Exploring a minibinder's interface with a Qipengyuania endonuclease domain-containing protein

Target sequence: MITGPRDTVKRARQLRSEMSVPERILWRHLRGRPRGLKFRRQHPAGAYIIDFYCARLRLAIEVDGWAHDSAETIKRDQAKSAFLRSQGIATTRIPAAAVMDDIEATITRLLDICDARASDLPEQ

Starting binder sequence: QEEEEEFDPSENWRAYQRYLEELRRRGFNEDEYDEDDGFYMLLYEEFLRRNPRLRRLYDRHMRRYRRR

The two are predicted to dock like this:
Amino acid sequence: MITGPRDTVKRARQLRSEMSVPERILWRHLRGRPRGLKFRRQHPAGAYIIDFYCARLRLAIEVDGWAHDSAETIKRDQAKSAFLRSQGIATTRIPAAAVMDDIEATITRLLDICDARASDLPEQ
Amino acid sequence: QEEEEEFDPSENWRAYQRYLEELRRRGFNEDEYDEDDGFYMLLYEEFLRRNPRLRRLYDRHMRRYRRR
Repeated sequence: MITGPRDTVKRARQLRSEMSVPERILWRHLRGRPRGLKFRRQHPAGAYIIDFYCARLRLAIEVDGWAHDSAETIKRDQAKSAFLRSQGIATTRIPAAAVMDDIEATITRLLDICDARASDLPEQ
Repeated sequence: QEEEEEFDPSENWRAYQRYLEELRRRGFNEDEYDEDDGFYMLLYEEFLRRNPRLRRLYDRHMRRYRRR
């Protein structure tokens, strides 16, 4: 038996991951590699976790839930975005309502954002 | 008074990206694996196991911040 990344994959399949309904809906479409783009789910970045990350585009996609009035939540979101920006990673926030209301339109808009991002990168 | 070293998220991020690139060079093809829930977090755990200094810094940092 060969060990390595295969063992990691088996452990990941045994772990329970908590996603909100809009995150699950969005992931179902993103895992299909729309327009050939590979998205990673729950990607570690420093002290933070990116909801969905496309390494080729250096693009983070965050599902924005209900507005949280907590100052702690706002500060953490701002710090996360600032950190990602410092590493050349752009962040796109998608409202949960948009995912729930019209996933097809949401995916189309997201992929248009991805195309624009590809045009703005210094090198490919 | 203070610990010797502080967690540096930029260093951690760059080291992890280098680890992923090295795996790719050695033939790891993430397309052969189902990107089910938690896969990249488990890969990150393996990265930390191979880098004890970074693991200690990360673990200490997360203990402080998870309490908030």

The target is an endonuclease domain-containing protein from Qipengyuania, or possibly one domain of it, and the binder is a 68-residue minibinder with three helices. Every structure and outcome here is computed, and none comes from an experiment.

The site mixes nonpolar and charged surfaces. The binder's first helix lies against target A45, F83, Q87 and I89. An acidic binder loop then runs past the positively charged target residues R33, K38, R40 and R41. The second helix covers target T8, A12, H43, P44 and I49, and the third reaches target A47.

We begin in the binder's loop, where D36 only grazes target R13. Does the binder bind the target better with D36->E?

Prediction: No, about the same. The longer side chain brushes target R41 instead. Elsewhere, hydrogen bonds appear from binder E35's backbone to target R41 and from binder Y44 to target G46's backbone, without evident benefit. The starting design stays.

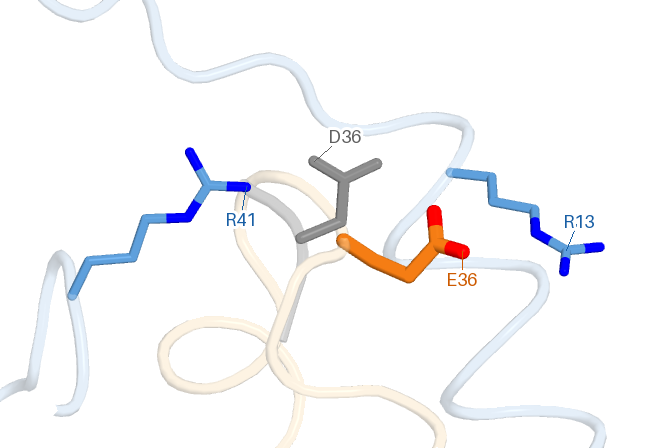
D36->E near target R13 and R41, with the old side chain in gray, the new one in orange and target residues in blue. In every panel, a dashed line is a polar contact in that particular model; the text counts only contacts that most of the models share.

Binder D37 forms a salt bridge with target R41, while binder G38 has only faint contact with target A12, R41 and Q42. Is the D37->E/G38->L variant a stronger or weaker binder than the starting design?

Prediction: Neither, about on par, so it is set aside. E37 gives up the salt bridge but hydrogen-bonds to target S17 and the backbone of M19, and L38 rests on target L15. The gains and losses may cancel.

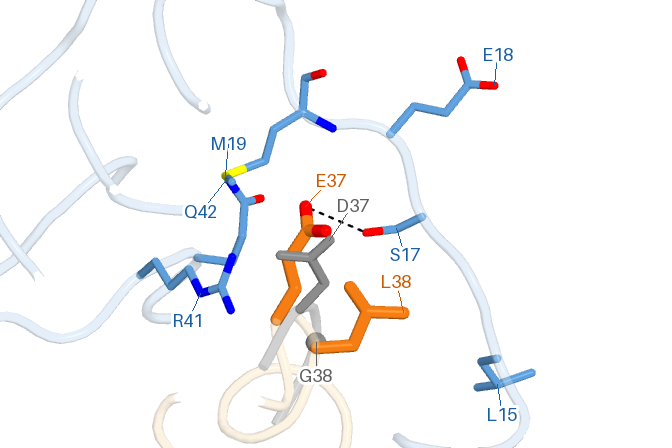
D37->E/G38->L with target L15, S17, M19 and R41.

Binder S10 hydrogen-bonds to target Q87, and binder E30 lies against target K38 while pairing with target R40. Should you prioritize S10->Y/E30->M when choosing which binders to make?

Prediction: No, deprioritize it; predicted binding falls. The variant cannot be placed reliably on the target, so its contacts are unknown. Losing either polar interaction, or fitting in a bulky tyrosine, could be responsible.

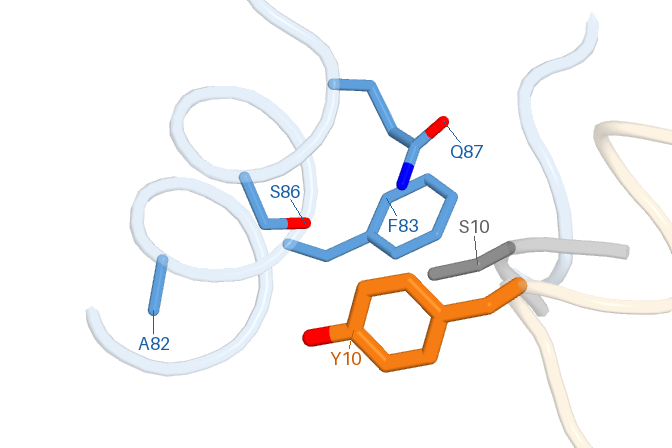
S10->Y beside target A82, F83, S86 and Q87.

In the binder's first helix, W13 nestles among target H43, A45, Y53, F83, Q87 and I89. In its loop, D37 still pairs with target R41. Is W13->F/D37->E expected to enhance or reduce affinity?

Prediction: Expected to enhance it, making this the best design so far. F13 keeps contact with target A45, F83, Q87 and I89, while E37 hydrogen-bonds to target S17 and the backbone of E18 and M19. The smaller ring may fit this largely nonpolar patch more comfortably, but the two substitutions' contributions cannot be separated. Both carry forward.

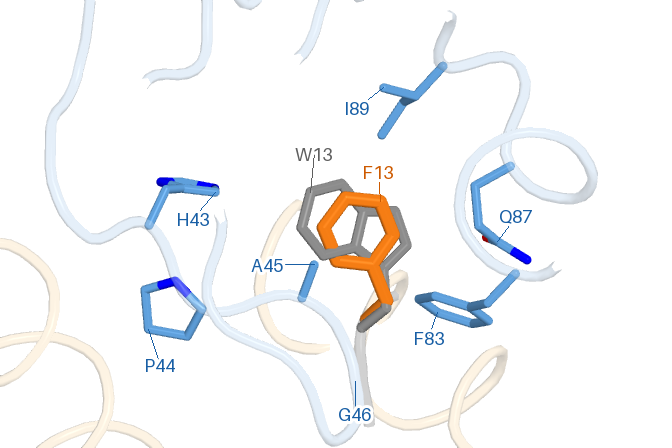
W13->F among target H43, A45, F83, Q87 and I89.

Y65, in the binder's third helix, makes no lasting contact with the target. Does Y65->R reduce the binder's affinity?

Prediction: No, modelled affinity seems steady. The arginine reaches the backbone of target A47 with a hydrogen bond, which perhaps only repays the cost of pinning down a flexible side chain. Y65 stays.

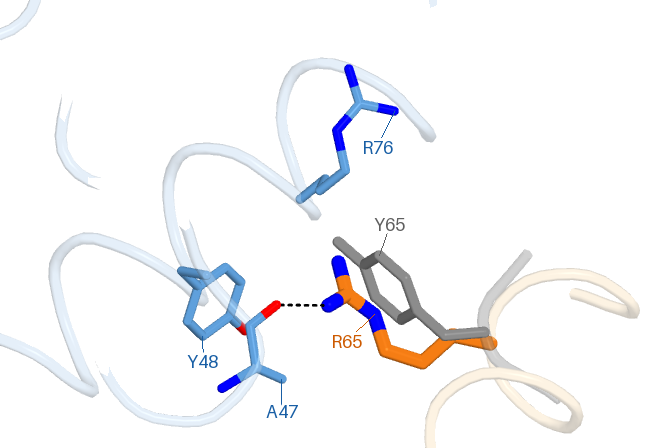
Y65->R near target A47, Y48 and R76.

Binder F13 now sits against target A45, F83, Q87 and I89. Does the binder bind better with F13->S?

Prediction: No, far worse. No dependable bound arrangement emerges. Serine is small and polar, so it probably leaves bare the surface that either aromatic ring covers, which suggests this position is an anchor.

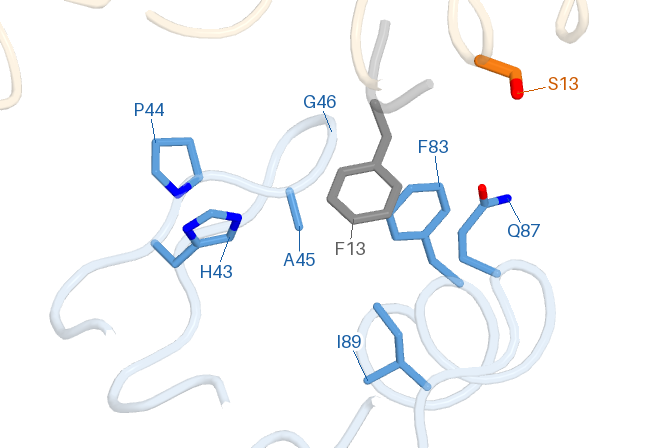
F13->S laid onto the earlier design's pose, with target A45, F83, Q87 and I89.

Binder E37 lies along target S17, M19 and R41, with hydrogen bonds to S17 and the neighbouring target backbone. Is the E37->T variant stronger or weaker than the best design so far?

Prediction: Neither, roughly level. Threonine touches target M19, R41 and Q42 and hydrogen-bonds to R41. A negative charge appears dispensable here when other polar contacts are available. E37 is retained.

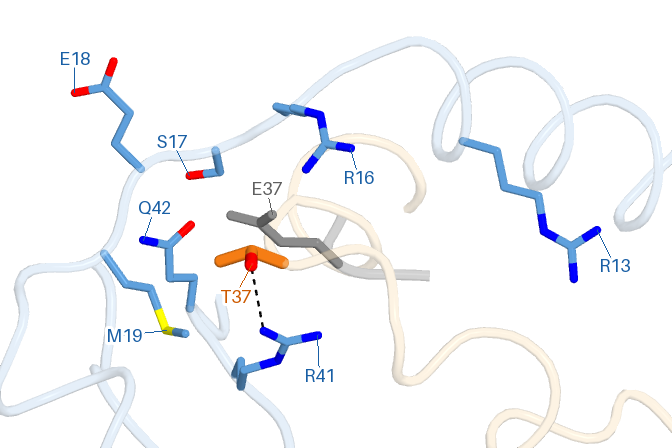
E37->T with target S17, M19, R41 and Q42.

In the binder's second helix, Y44 leans on target P44. Does Y44->F deserve priority among binders to make?

Prediction: Yes, prioritize it; computed binding rises, and F44 carries forward. The ring still meets target P44, and dropping the hydroxyl may suit that nonpolar neighbour. The benefit could also be indirect, since salt bridges form between binder D34 and target R33 and between binder E45 and target R11, although some other loop contacts lapse.

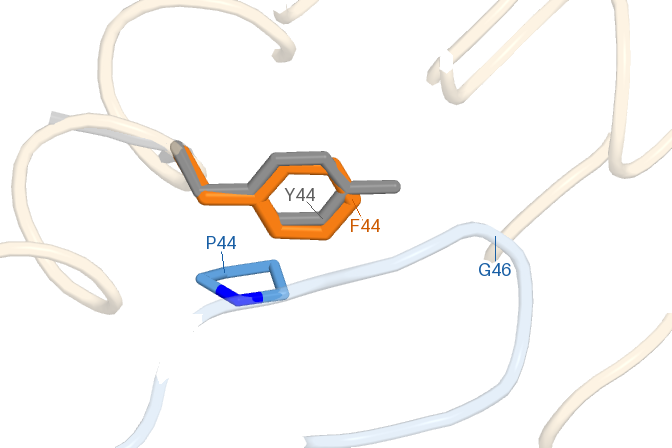
Y44->F beside target P44 and G46.

Binder S10 hydrogen-bonds to target Q87. Binder Y40 lies against target R40 and H43 and hydrogen-bonds to that arginine. Should we expect S10->A/Y40->M to enhance or reduce affinity?

Prediction: Expected to reduce it sharply. A10 hardly reaches target F83 and Q87, while M40 still touches target R40 and H43. Each position loses its hydrogen bond, a plausible cause, though either substitution might account for most of the damage.

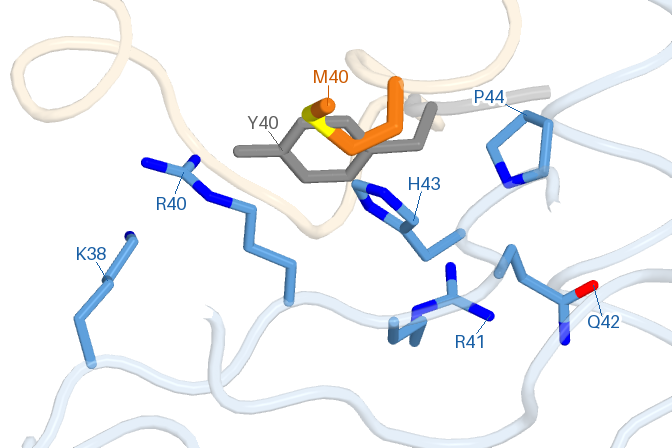
Y40->M with target R40, H43 and nearby residues.

Binder M41, in the second helix, contacts the nonpolar target residues L15, P44 and I49. Does M41->I reduce affinity?

Prediction: No, predicted affinity seems to increase, and this becomes the best design so far. Isoleucine keeps those partners and adds target A12, R16 and Q42, while binder F44 gains target L15. A branched, less flexible side chain probably fills this space more snugly.

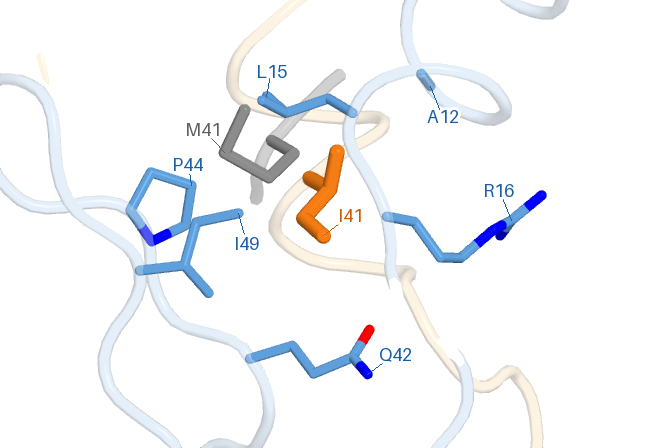
M41->I among target A12, L15, R16, Q42, P44 and I49.

Farther along that helix, binder E46 just skims target P5 and T8. Does E46->D make the binder bind better?

Prediction: No, about the same, and E46 stays. Aspartate keeps the charge and only brushes target T8, so there is probably little to gain or lose by shortening this side chain.

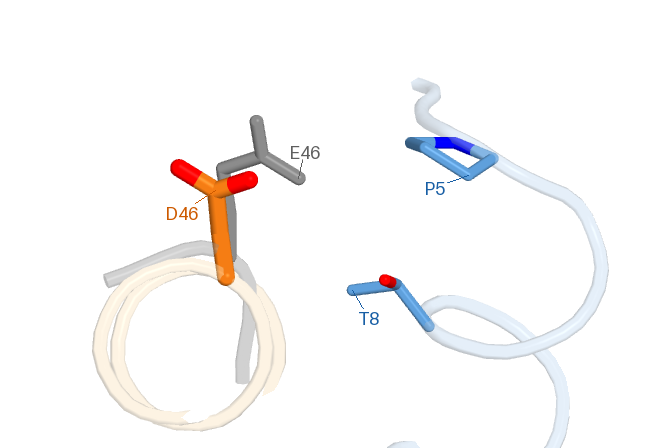
E46->D near target P5 and T8.

In the current binder, D36 lightly touches target R41. In this setting, is the D36->E variant stronger or weaker than the best design so far?

Prediction: Neither, about on par. Glutamate also makes only glancing contact with target R41, and a little contact is lost elsewhere in the loop. The two acids look interchangeable in both settings, and D36 remains.

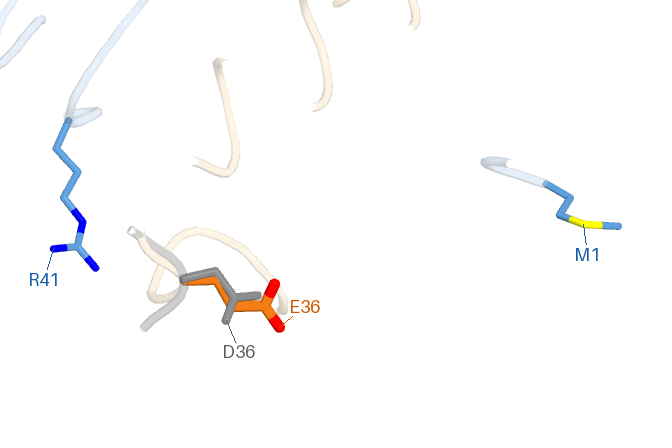
D36->E with target M1 and R41.

Binder F28, in the loop, has no consistent target partner, whereas binder L42 sits against target T8, V9 and A12. Should you prioritize F28->W/L42->F?

Prediction: No, move it down the list; modelled binding falls. Neither new ring holds a steady contact, and binder I41, F44 and E45 each lose some packing. Phenylalanine may be too bulky to sit against this target helix, though an effect of W28 cannot be excluded.

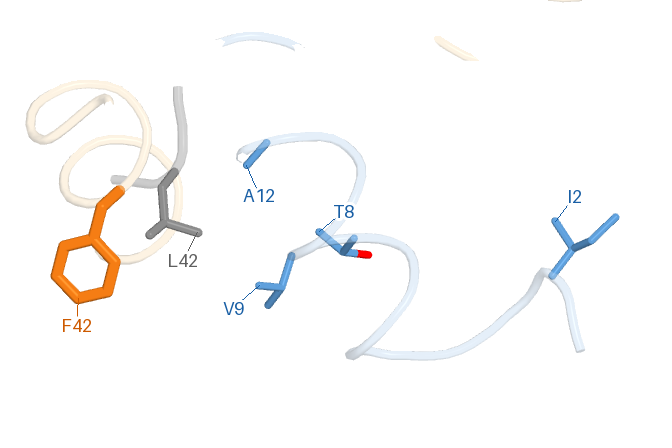
L42->F near target I2, T8, V9 and A12.

Binder R49 grazes target P5 and T8, and binder D59, in the third helix, forms a salt bridge with target R11. Is R49->L/D59->S expected to be affinity-enhancing or affinity-reducing?

Prediction: Expected to be neither, so it is not kept. Neither new residue engages the target steadily, while the binder's loop picks up target P5, V9 and R13. The salt bridge may matter little, or those additions may offset its loss.

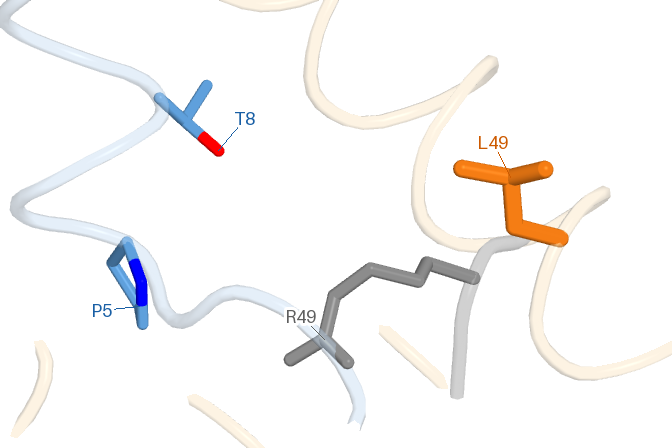
R49->L near target P5 and T8.

Also in the third helix, binder Y58 makes only light contact with target L15, G46 and A47. Does Y58->H lower affinity?

Prediction: Yes, computed affinity seems to drop steeply. Histidine just brushes target G46. Meanwhile, binder Y40 loses target H43, and binder I41 loses target A12 and L15. The tyrosine's own contacts do not explain so large a fall; it may help hold the second helix in position.

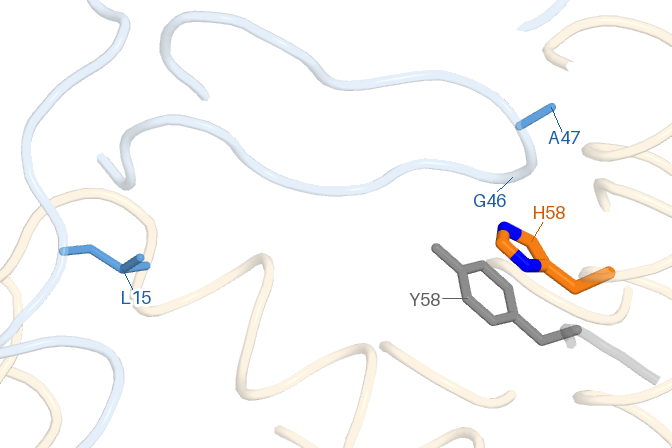
Y58->H with target L15, G46 and A47.

Binder G38 scarcely meets target R16 and Q42, while binder I41 is tucked among target A12, L15, R16, Q42, P44 and I49. Does the binder bind better with G38->Y/I41->T?

Prediction: No, far worse. Y38 lies against target R13 and R16, but T41 keeps only target A12 and R16. A smaller, more polar residue probably serves this nonpolar spot poorly, although the added tyrosine could also disturb the loop.

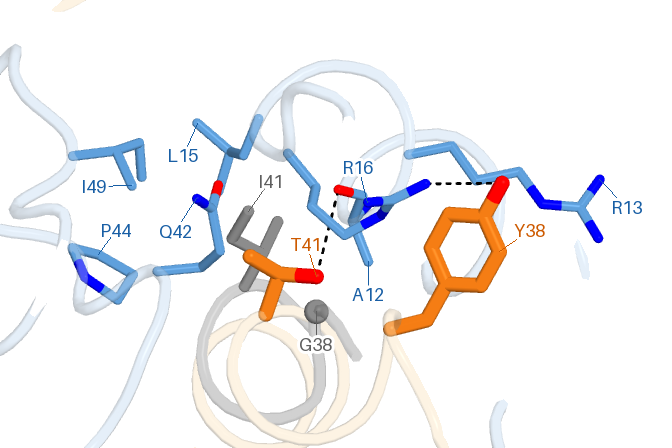
G38->Y/I41->T with target A12, R13, L15, R16, P44 and I49.

Binder Y16, in the first helix, rests on target P44, and binder G38 sits at the edge of target R16 and Q42. Is the Y16->F/G38->N variant stronger or weaker than the best design so far?

Prediction: Stronger, and both substitutions are kept. F16 stays on target P44, while N38 lies against target R16 and hydrogen-bonds to its backbone. That bond may secure the loop, and the less polar ring may suit the proline, but neither change is tested alone.

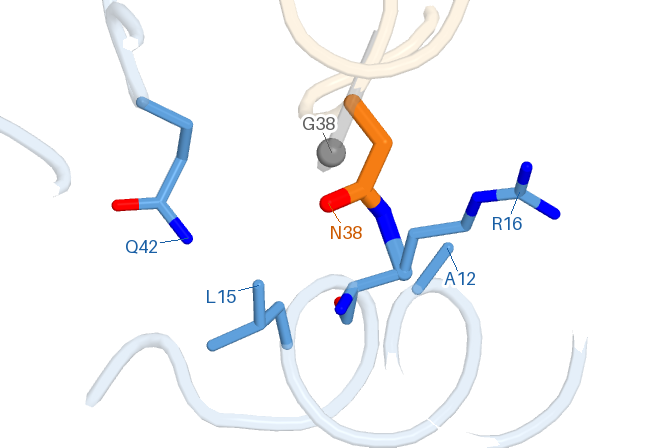
G38->N beside target A12, L15, R16 and Q42.

That variant is the best overall, carrying W13->F/Y16->F/D37->E/G38->N/M41->I/Y44->F. It is predicted to bind far better than the starting design, and its interface is modelled with confidence.

Final binder sequence: QEEEEEFDPSENFRAFQRYLEELRRRGFNEDEYDEDENFYILLFEEFLRRNPRLRRLYDRHMRRYRRR

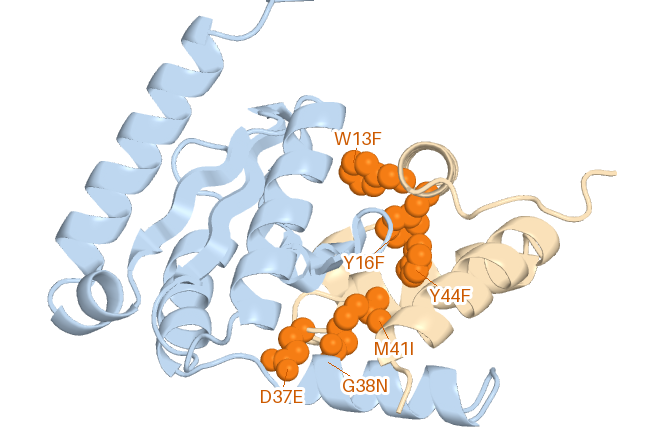
The final complex, with the target in pale blue, the binder in pale orange and side chains that differ from the start as orange spheres.

So what does this target want? The predictions favor well-fitted nonpolar side chains on the binder: phenylalanine at 13 against target A45, F83 and I89, isoleucine at 41 against target L15 and I49, and phenylalanine at 44 on target P44. Binder F16 shares that proline, though its support comes only from a paired change.

Around these, the favored design has polar contacts from binder S10 to target Q87, binder Q17 to target H43 and binder N38 to the backbone of target R16. Binder Y40 lies on target R40 and H43, and the binder's acidic E30, D31 and D34 complement the basic patch of target R33, K38 and R40. Binder positions 36, 37, 46, 49, 59 and 65 appear tolerant of the replacements tried.

The predictions argue most clearly against serine at binder position 13 and histidine at 58, even though Y58 hardly touches the target. Paired substitutions also suggest, less certainly, avoiding a small polar residue at 41, a bulky ring at 42, and the loss of polar groups at 10, 30 and 40.